Designing a minibinder against a polyhydroxyalkanoic acid system protein

How does a protein grip a surface that is both oily and charged? This site, on a polyhydroxyalkanoic acid system protein from an Acidobacteriota bacterium, sets leucine, proline and phenylalanine beside several arginines. The nonpolar groups favor shelter from water, while each arginine carries a positive tip on a long hydrocarbon stem, and a binder has to accommodate both.

The target sequence is: MRIAVPHNTTKTKAHQVVDRKAQQLLGQFGDKADDVEHDWRGDTLYFKGKARGMSVGGTLEVTDAAVVIDVKLPLLAKPFESRIRQTVERELESLFKTA

The starting design, a 90-residue minibinder, is: DEVEELILDMKEGFLSVANKNISKEKVRKKLNELLEEWRKEKDIKKLAKLMRKVFQDLAKEANPEQVKQLEIIFDIAMALLESIEAELAQ

This is the structural model for those sequences.
């Protein structure tokens, strides 16, 4: 599942916004999910976690024009893909709305 | 309607698990009843309770592996319903 959202700002600012949100989410949900990890490698954030035996992971790349998230959905989540896509897209758009 | 779409996604998920042990007709009937109840009352708290009851009823006929799969699908649906509820509260 791949989503691209324009950030309408600089690459450096977009990176900071994503990092701040990632730190916030880690603080909120670190106790609720097992094996939560995230790591920046250049302009790409690698993330993964495990909830109720279901592994979720992916990447978030900050480009000059957009934030591109790629999530590997487990097989049992596939029926919900459209709903999950809409939710993620709205969250990303909201993240850059004030810019 | 986002909640109606979620119920239909949950129905598709439960149908993907339905096989020899769980009748696909029973899955369709129970999820269609859930959809009609939502259309009548539009009560998210009541819907959440009914979704759990449908999962529990289907799990009674399932083998242990199917119960695990049904539970995961139910948990995803509940998480997405919670997300919709949070948006409406804004």
């Amino acid at each position: 599942m791949r989503i691209a959202v324009p950030h309408n700002t600089t690459k450096t600012k977009a990176h900071q916004v994503v990092d701040r949100k990632a730190q916030q989410l880690l603080g909120q949900f670190g106790d609720k999910a097992d094996d939560v990890e995230h790591d920046w490698r250049g302009d790409t954030l690698y993330f993964k976690g495990k909830a109720r035996g279901m592994s979720v992971g992916g990447t978030l790349e900050v480009t000059d024009a957009a934030v591109v998230i790629d999530v590997k959905l487990p097989l049992l989540a596939k029926p919900f893909e459209s709903r999950i896509r809409q939710t993620v897209e709205r969250e990303l758009e909201s993240l850059f709305k004030t810019a | 309607d986002e909640v109606e779409e979620l119920i239909l996604d949950m129905k598709e998920g439960f149908l993907s698990v339905a096989n020899k042990n769980i009748s696909k007709e029973k899955v369709r009937k129970k999820l269609n009843e859930l959809l009609e109840e939502w259309r009548k009352e539009k009560d998210i708290k009541k819907l959440a309770k009914l979704m759990r009851k449908v999962f529990q009823d289907l799990a009674k006929e399932a083998n242990p592996e199917q119960v695990k799969q049904l539970e995961i699908i139910f948990d995803i649906a509940m998480a997405l319903l919670e997300s919709i509820e949070a948006e409406l509260a804004q």

Helices 1 and 4 of the binder face the site. Each mutant carries one edit to the binder and is compared with the parent, the best design so far. Every structure and effect on binding here is a model's presumably reasonable guess, and none has been measured.

What does E87D, a shorter acid in helix 4, do? Result: predicted binding is unchanged. Both glutamate and aspartate form a salt bridge with target R90, so the pairing appears to tolerate a shorter reach. The starting design remains the parent.

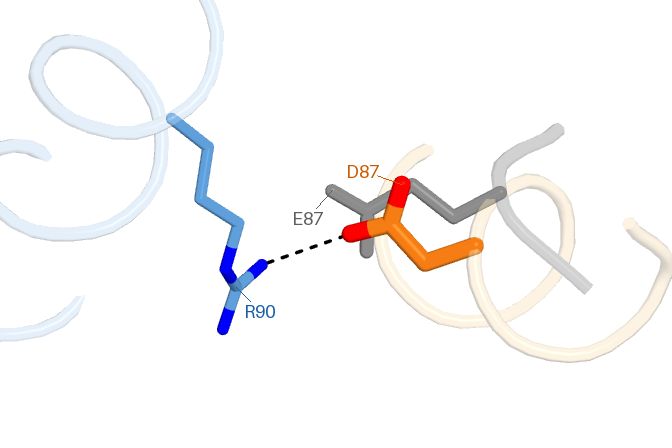
Binder edit E87D beside target R90, with the old side chain in gray, the new one in orange and the target's residues in blue. Throughout, dashed lines are the polar contacts of just the one model drawn; some don't hold up in repeat predictions, and the text doesn't count them.

What about E5L, which trades an acid for a nonpolar side chain in helix 1? Result: predicted binding is improved. The glutamate forms a salt bridge with target R83, whereas the leucine packs against that arginine. Binder D9 also comes to rest on R83, and binder E2 loses its bridge to it. Covering the arginine's stem may be worth more than the lost charge pairs, though the shifts nearby could contribute. This mutant becomes the parent.

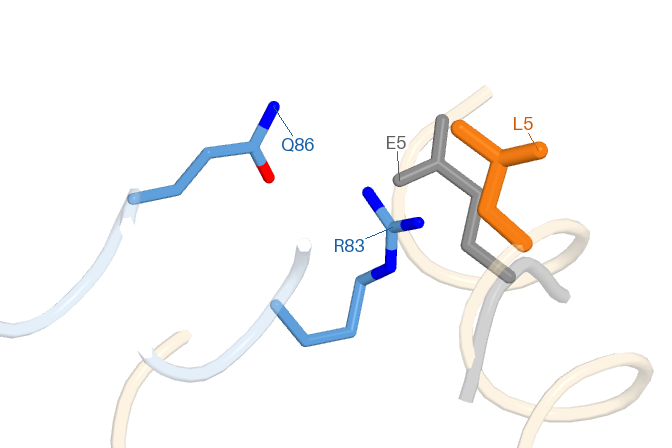
Binder edit E5L with target R83 and Q86.

How does the design respond to I76V, which removes one carbon in helix 4? Result: predicted affinity is about the same. Isoleucine lies against target A77 and F80, and valine keeps only F80. The contact with A77 seems dispensable, but dropping it gains nothing, so I76 stays.

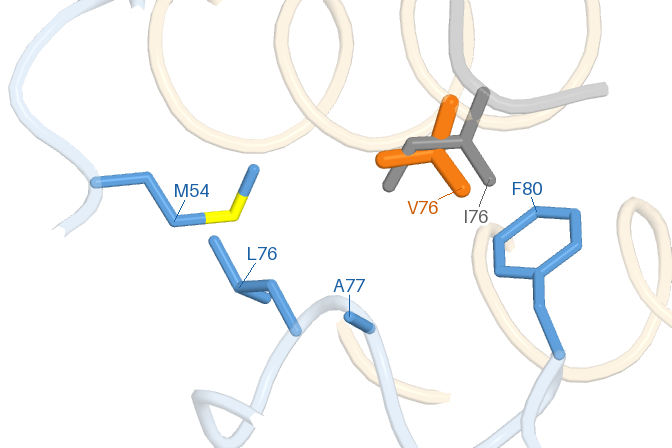
Binder edit I76V with target M54, L76, A77 and F80.

Does I73L, which moves a side-chain branch one helical turn away, make a difference? Result: the mutant is no more or less likely to bind, by the model. Leucine meets target L76 and F80 just as isoleucine does, suggesting that this nonpolar patch accepts either shape. The edit is set aside.

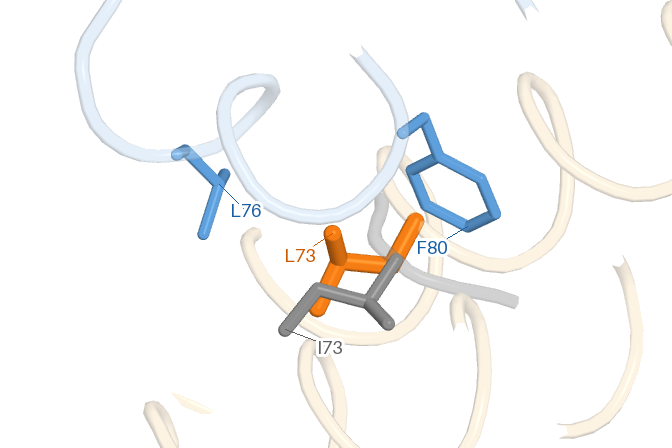
Binder edit I73L with target L76 and F80.

And the smaller side chain of I73V? Result: predicted binding holds steady. Valine gives up the isoleucine's contact with target L76 but still reaches F80. All the residues tried here are nonpolar and touch that ring, which may matter more than their exact size. The parent keeps I73.

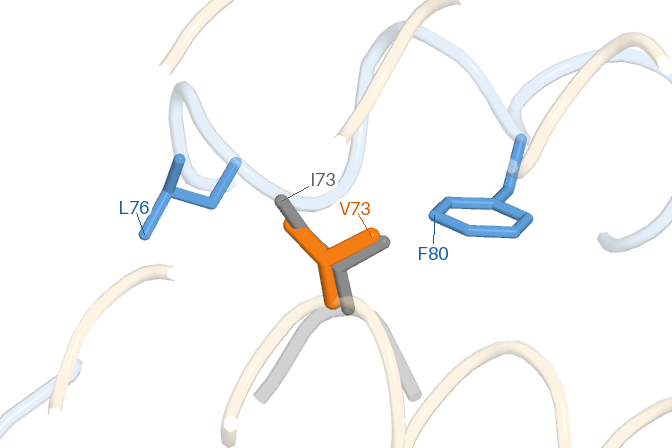
Binder edit I73V with target L76 and F80.

What happens with E2D, at the start of helix 1? Result: predicted affinity stays level. The glutamate's salt bridge with target R90 gives way to a hydrogen bond between the aspartate and target Q86. One polar partner apparently serves as well as the other, and E2 is retained.

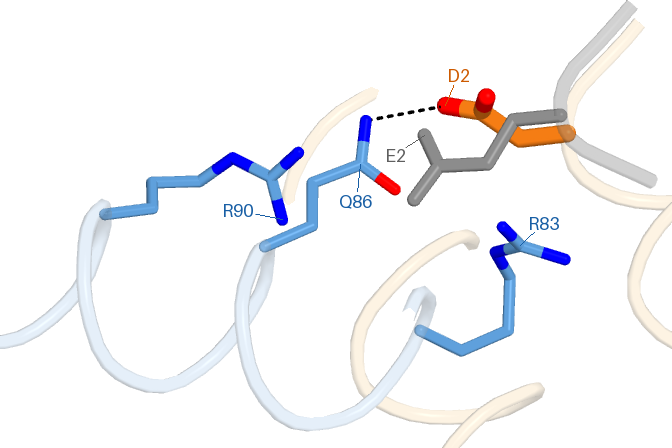
Binder edit E2D with target R83, Q86 and R90.

Back in helix 4, what comes of I76L? Result: predicted binding is unchanged. The leucine rests on target A77 and F80, as the isoleucine does. Together with the valine mutant, this suggests that the position accepts a range of aliphatic shapes. The parent stays as it is.

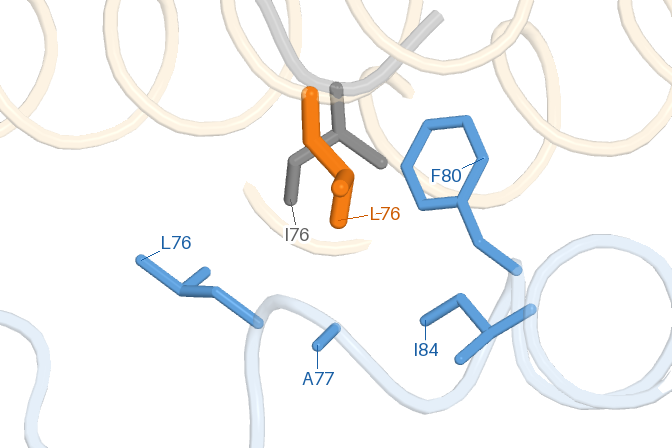
Binder edit I76L with target L76, A77, F80 and I84.

What follows from shortening an acid in helix 1 with E12D? Result: the model finds binding about as likely as before. Glutamate leans on target P79, while aspartate only grazes it. Proline offers no charge to pair with, and this packing seems to contribute little. The edit is not kept.

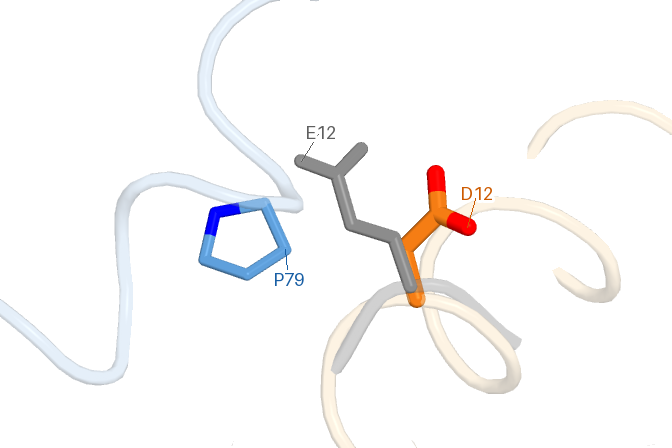
Binder edit E12D with target P79.

What if G13L puts a side chain on the next position of helix 1? Result: predicted affinity is far lower. Glycine hardly reaches target P79, whereas leucine presses on target L76, P79 and F80. Meanwhile, binder D9 loses its packing on target R83, binder M10 on F80 and binder E12 on P79. The leucine probably acts as a wedge where glycine lets the helix lie close, so its own new contacts come at its neighbors' expense. G13 stays.

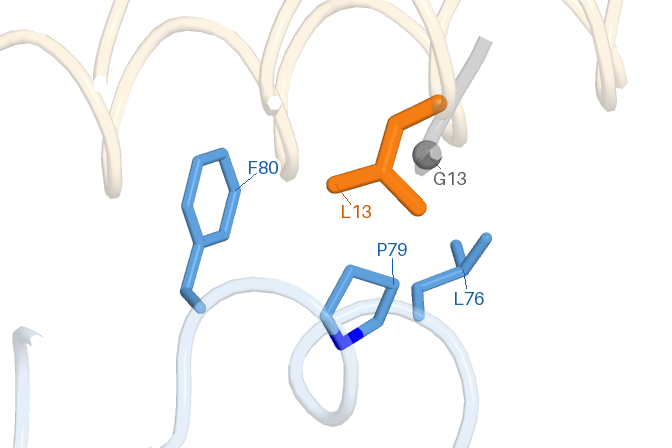
Binder edit G13L with target L76, P79 and F80.

How does S83Q, a longer polar residue in helix 4, fare? Result: predicted binding is essentially the same. Serine only brushes target T87 and R90. Glutamine packs against T87 and hydrogen-bonds to target E91, but binder E87 now sits near the like charge of E91. That repulsion may cancel the gain, and the parent keeps its serine.

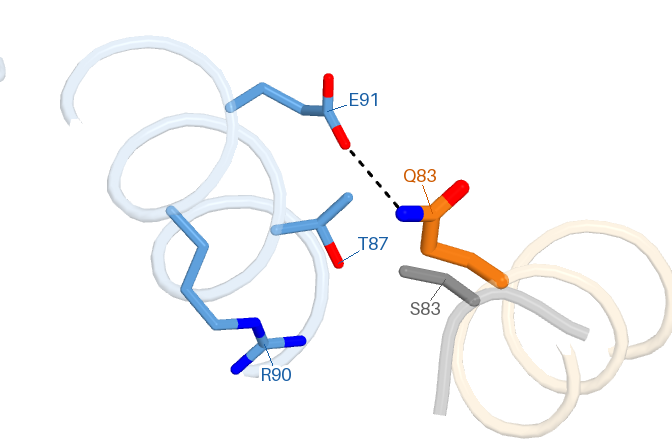
Binder edit S83Q with target T87, R90 and E91.

What does D9M, another exchange of acid for nonpolar residue in helix 1, bring? Result: the mutant is much less likely to bind, by the model. In the parent, the aspartate sits against target P79, F80 and R83 and forms a salt bridge with R83. The mutant cannot be placed on the target with confidence, so its contacts are unknown. Lost charge, added bulk or both could be responsible. D9 is retained.

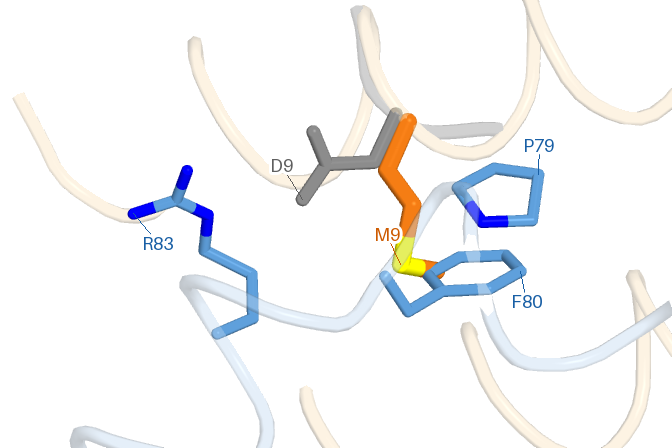
Binder edit D9M, laid onto the parent's pose, with target P79, F80 and R83.

What is the effect of A77I, a larger residue in helix 4? Result: predicted affinity is about equal to the parent's. Isoleucine touches target F80 as alanine does, while binder L6 and D9 lose their packing on target R83 and binder M10 comes off F80. Similar losses accompany the steep predicted drop with G13L, so contacts alone do not explain the different outcomes. Alanine stays.

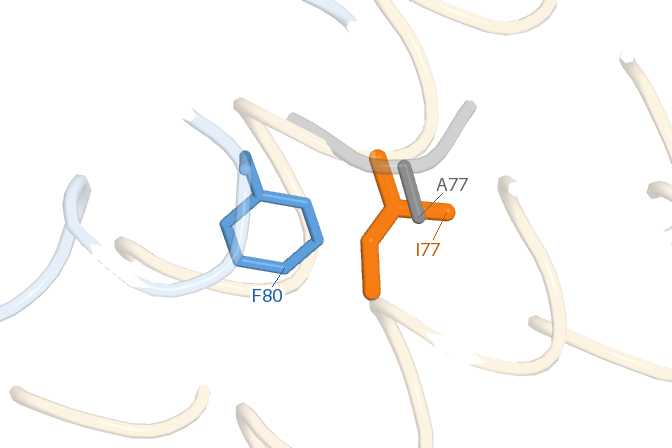
Binder edit A77I with target F80.

Does reversing a charge in helix 1 with E12K matter? Result: predicted binding is unaffected. Lysine lies on target P79 as glutamate does, presumably through its hydrocarbon stem, so the sign of the charge seems unimportant here. The edit is not adopted.

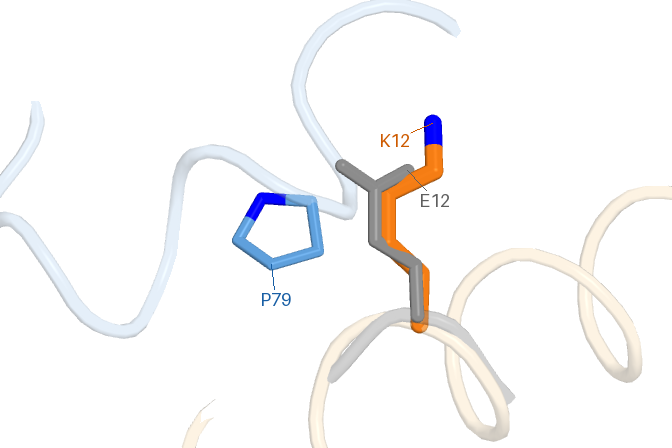
Binder edit E12K with target P79.

What of an aromatic ring at the same place, E12F? Result: by the model, the chance of binding is about the same. Rings can stack on proline, but this one makes only glancing contact with target P79, less than the glutamate does. Farther away, binder E87 loses its salt bridge with target R90 at no evident cost. The parent keeps E12.

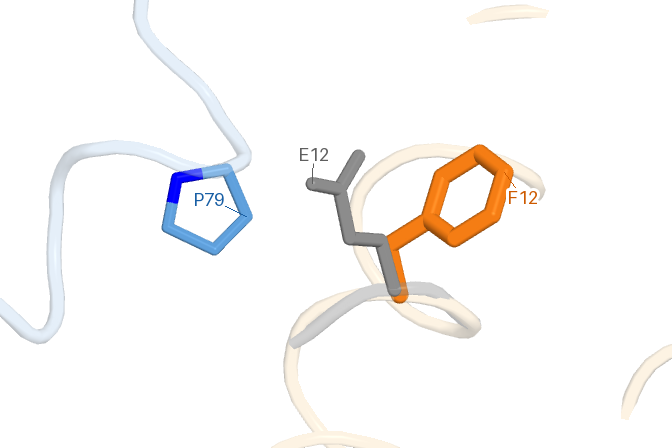
Binder edit E12F with target P79.

What does K30A do, over in helix 2? Result: predicted affinity is unchanged. Neither lysine nor alanine makes lasting contact with the target, which probably explains the indifference. K30 remains.

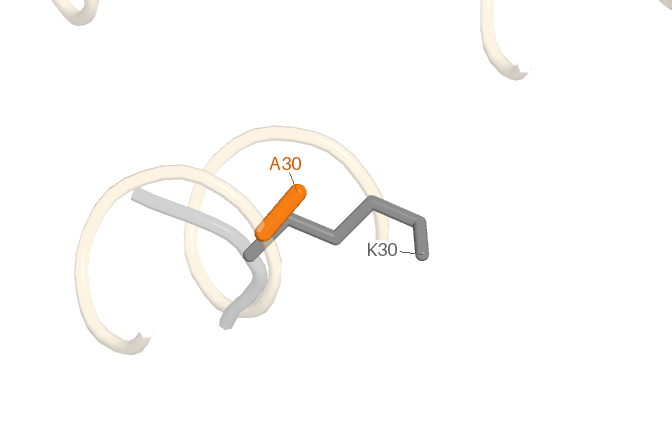
Binder edit K30A, with no target residue near enough to draw.

And N19G, in a loop of the binder? Result: predicted binding stays where it is. Glycine allows the backbone more freedom, but neither it nor the asparagine engages the target consistently. The parent is unaltered.

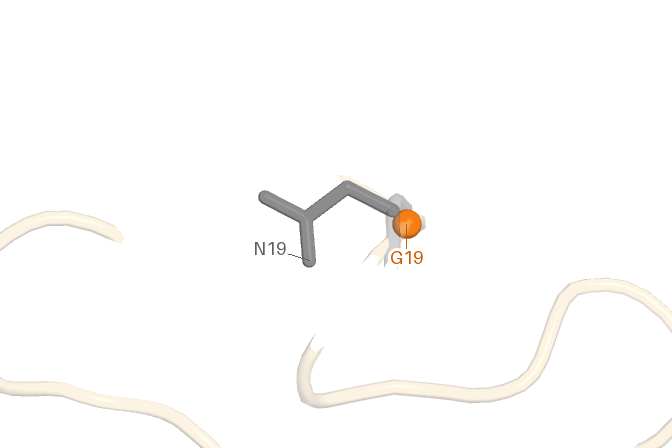
Binder edit N19G, with no target residue within drawing range.

How does E12V, a small branched residue in helix 1, compare? Result: the mutant is about as likely to bind as the parent, by the model. Valine keeps the glutamate's packing on target P79, and the bridge from binder E87 to target R90 again disappears. Acidic, basic, aromatic and aliphatic residues all fare alike at position 12, so it appears permissive. E12 stays.

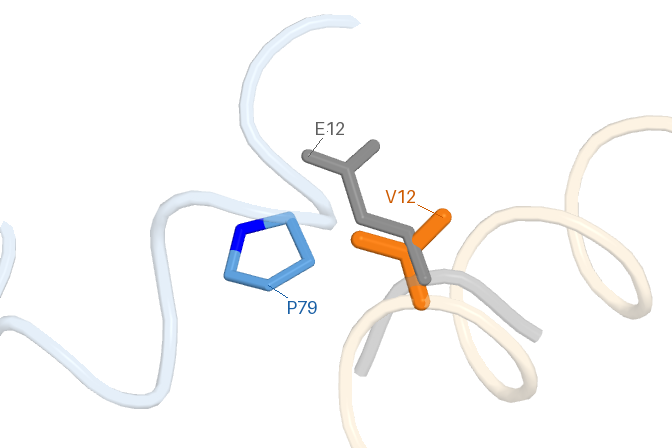
Binder edit E12V with target P79.

What happens when E87Y replaces an acid with a ring in helix 4? Result: predicted affinity is higher. The glutamate both packs on target R90 and forms a salt bridge with it, while tyrosine keeps the packing without the bridge. A broad aromatic face may cover arginine better and could attract its charge through a cation–π interaction. That reading fits the neutral outcome of E87D, which offers no such face. This mutant becomes the parent.

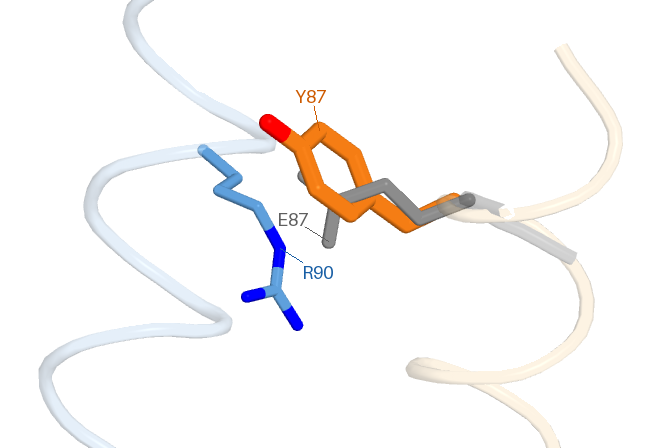
Binder edit E87Y with target R90.

The best design overall carries E5L and E87Y. Its predicted binding is greatly improved over the start, and its interface is modelled with confidence.

Its sequence is: DEVELLILDMKEGFLSVANKNISKEKVRKKLNELLEEWRKEKDIKKLAKLMRKVFQDLAKEANPEQVKQLEIIFDIAMALLESIEAYLAQ

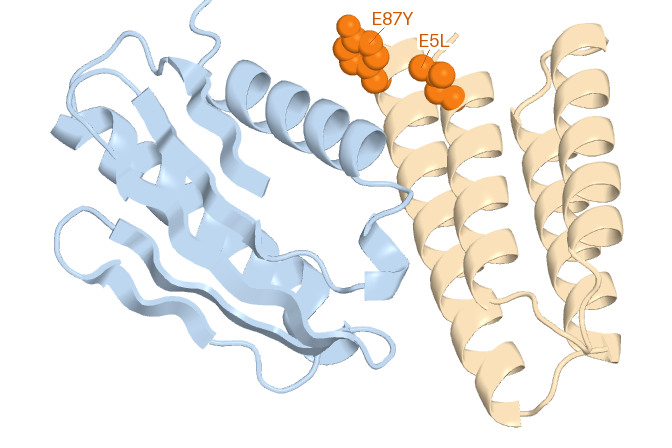
The final complex, with the target in pale blue, the binder in pale orange and the side chains changed by E5L and E87Y as orange spheres.

So what does this target want from a binder? The predictions favor a nonpolar cradle for target F80, built from binder L6, M10, I73, I76, A77 and L80, with binder Q69 and I72 covering target L76. Positions 73 and 76 accept isoleucine, leucine or valine about equally. At the arginines, the predictions favor a mixture of packing and charge: leucine at binder position 5 and aspartate at 9 for target R83, and tyrosine at 87 for target R90. Binder E2 and D75 also form salt bridges, with target R90 and R52 respectively, though the first seems replaceable and the second is untested.

Binder position 12 tolerates varied chemistry, and the edits tried away from the interface bring no predicted gain. The changes to avoid, by the model, are bulk such as leucine in place of binder G13 and the loss of binder D9 to a nonpolar residue such as methionine.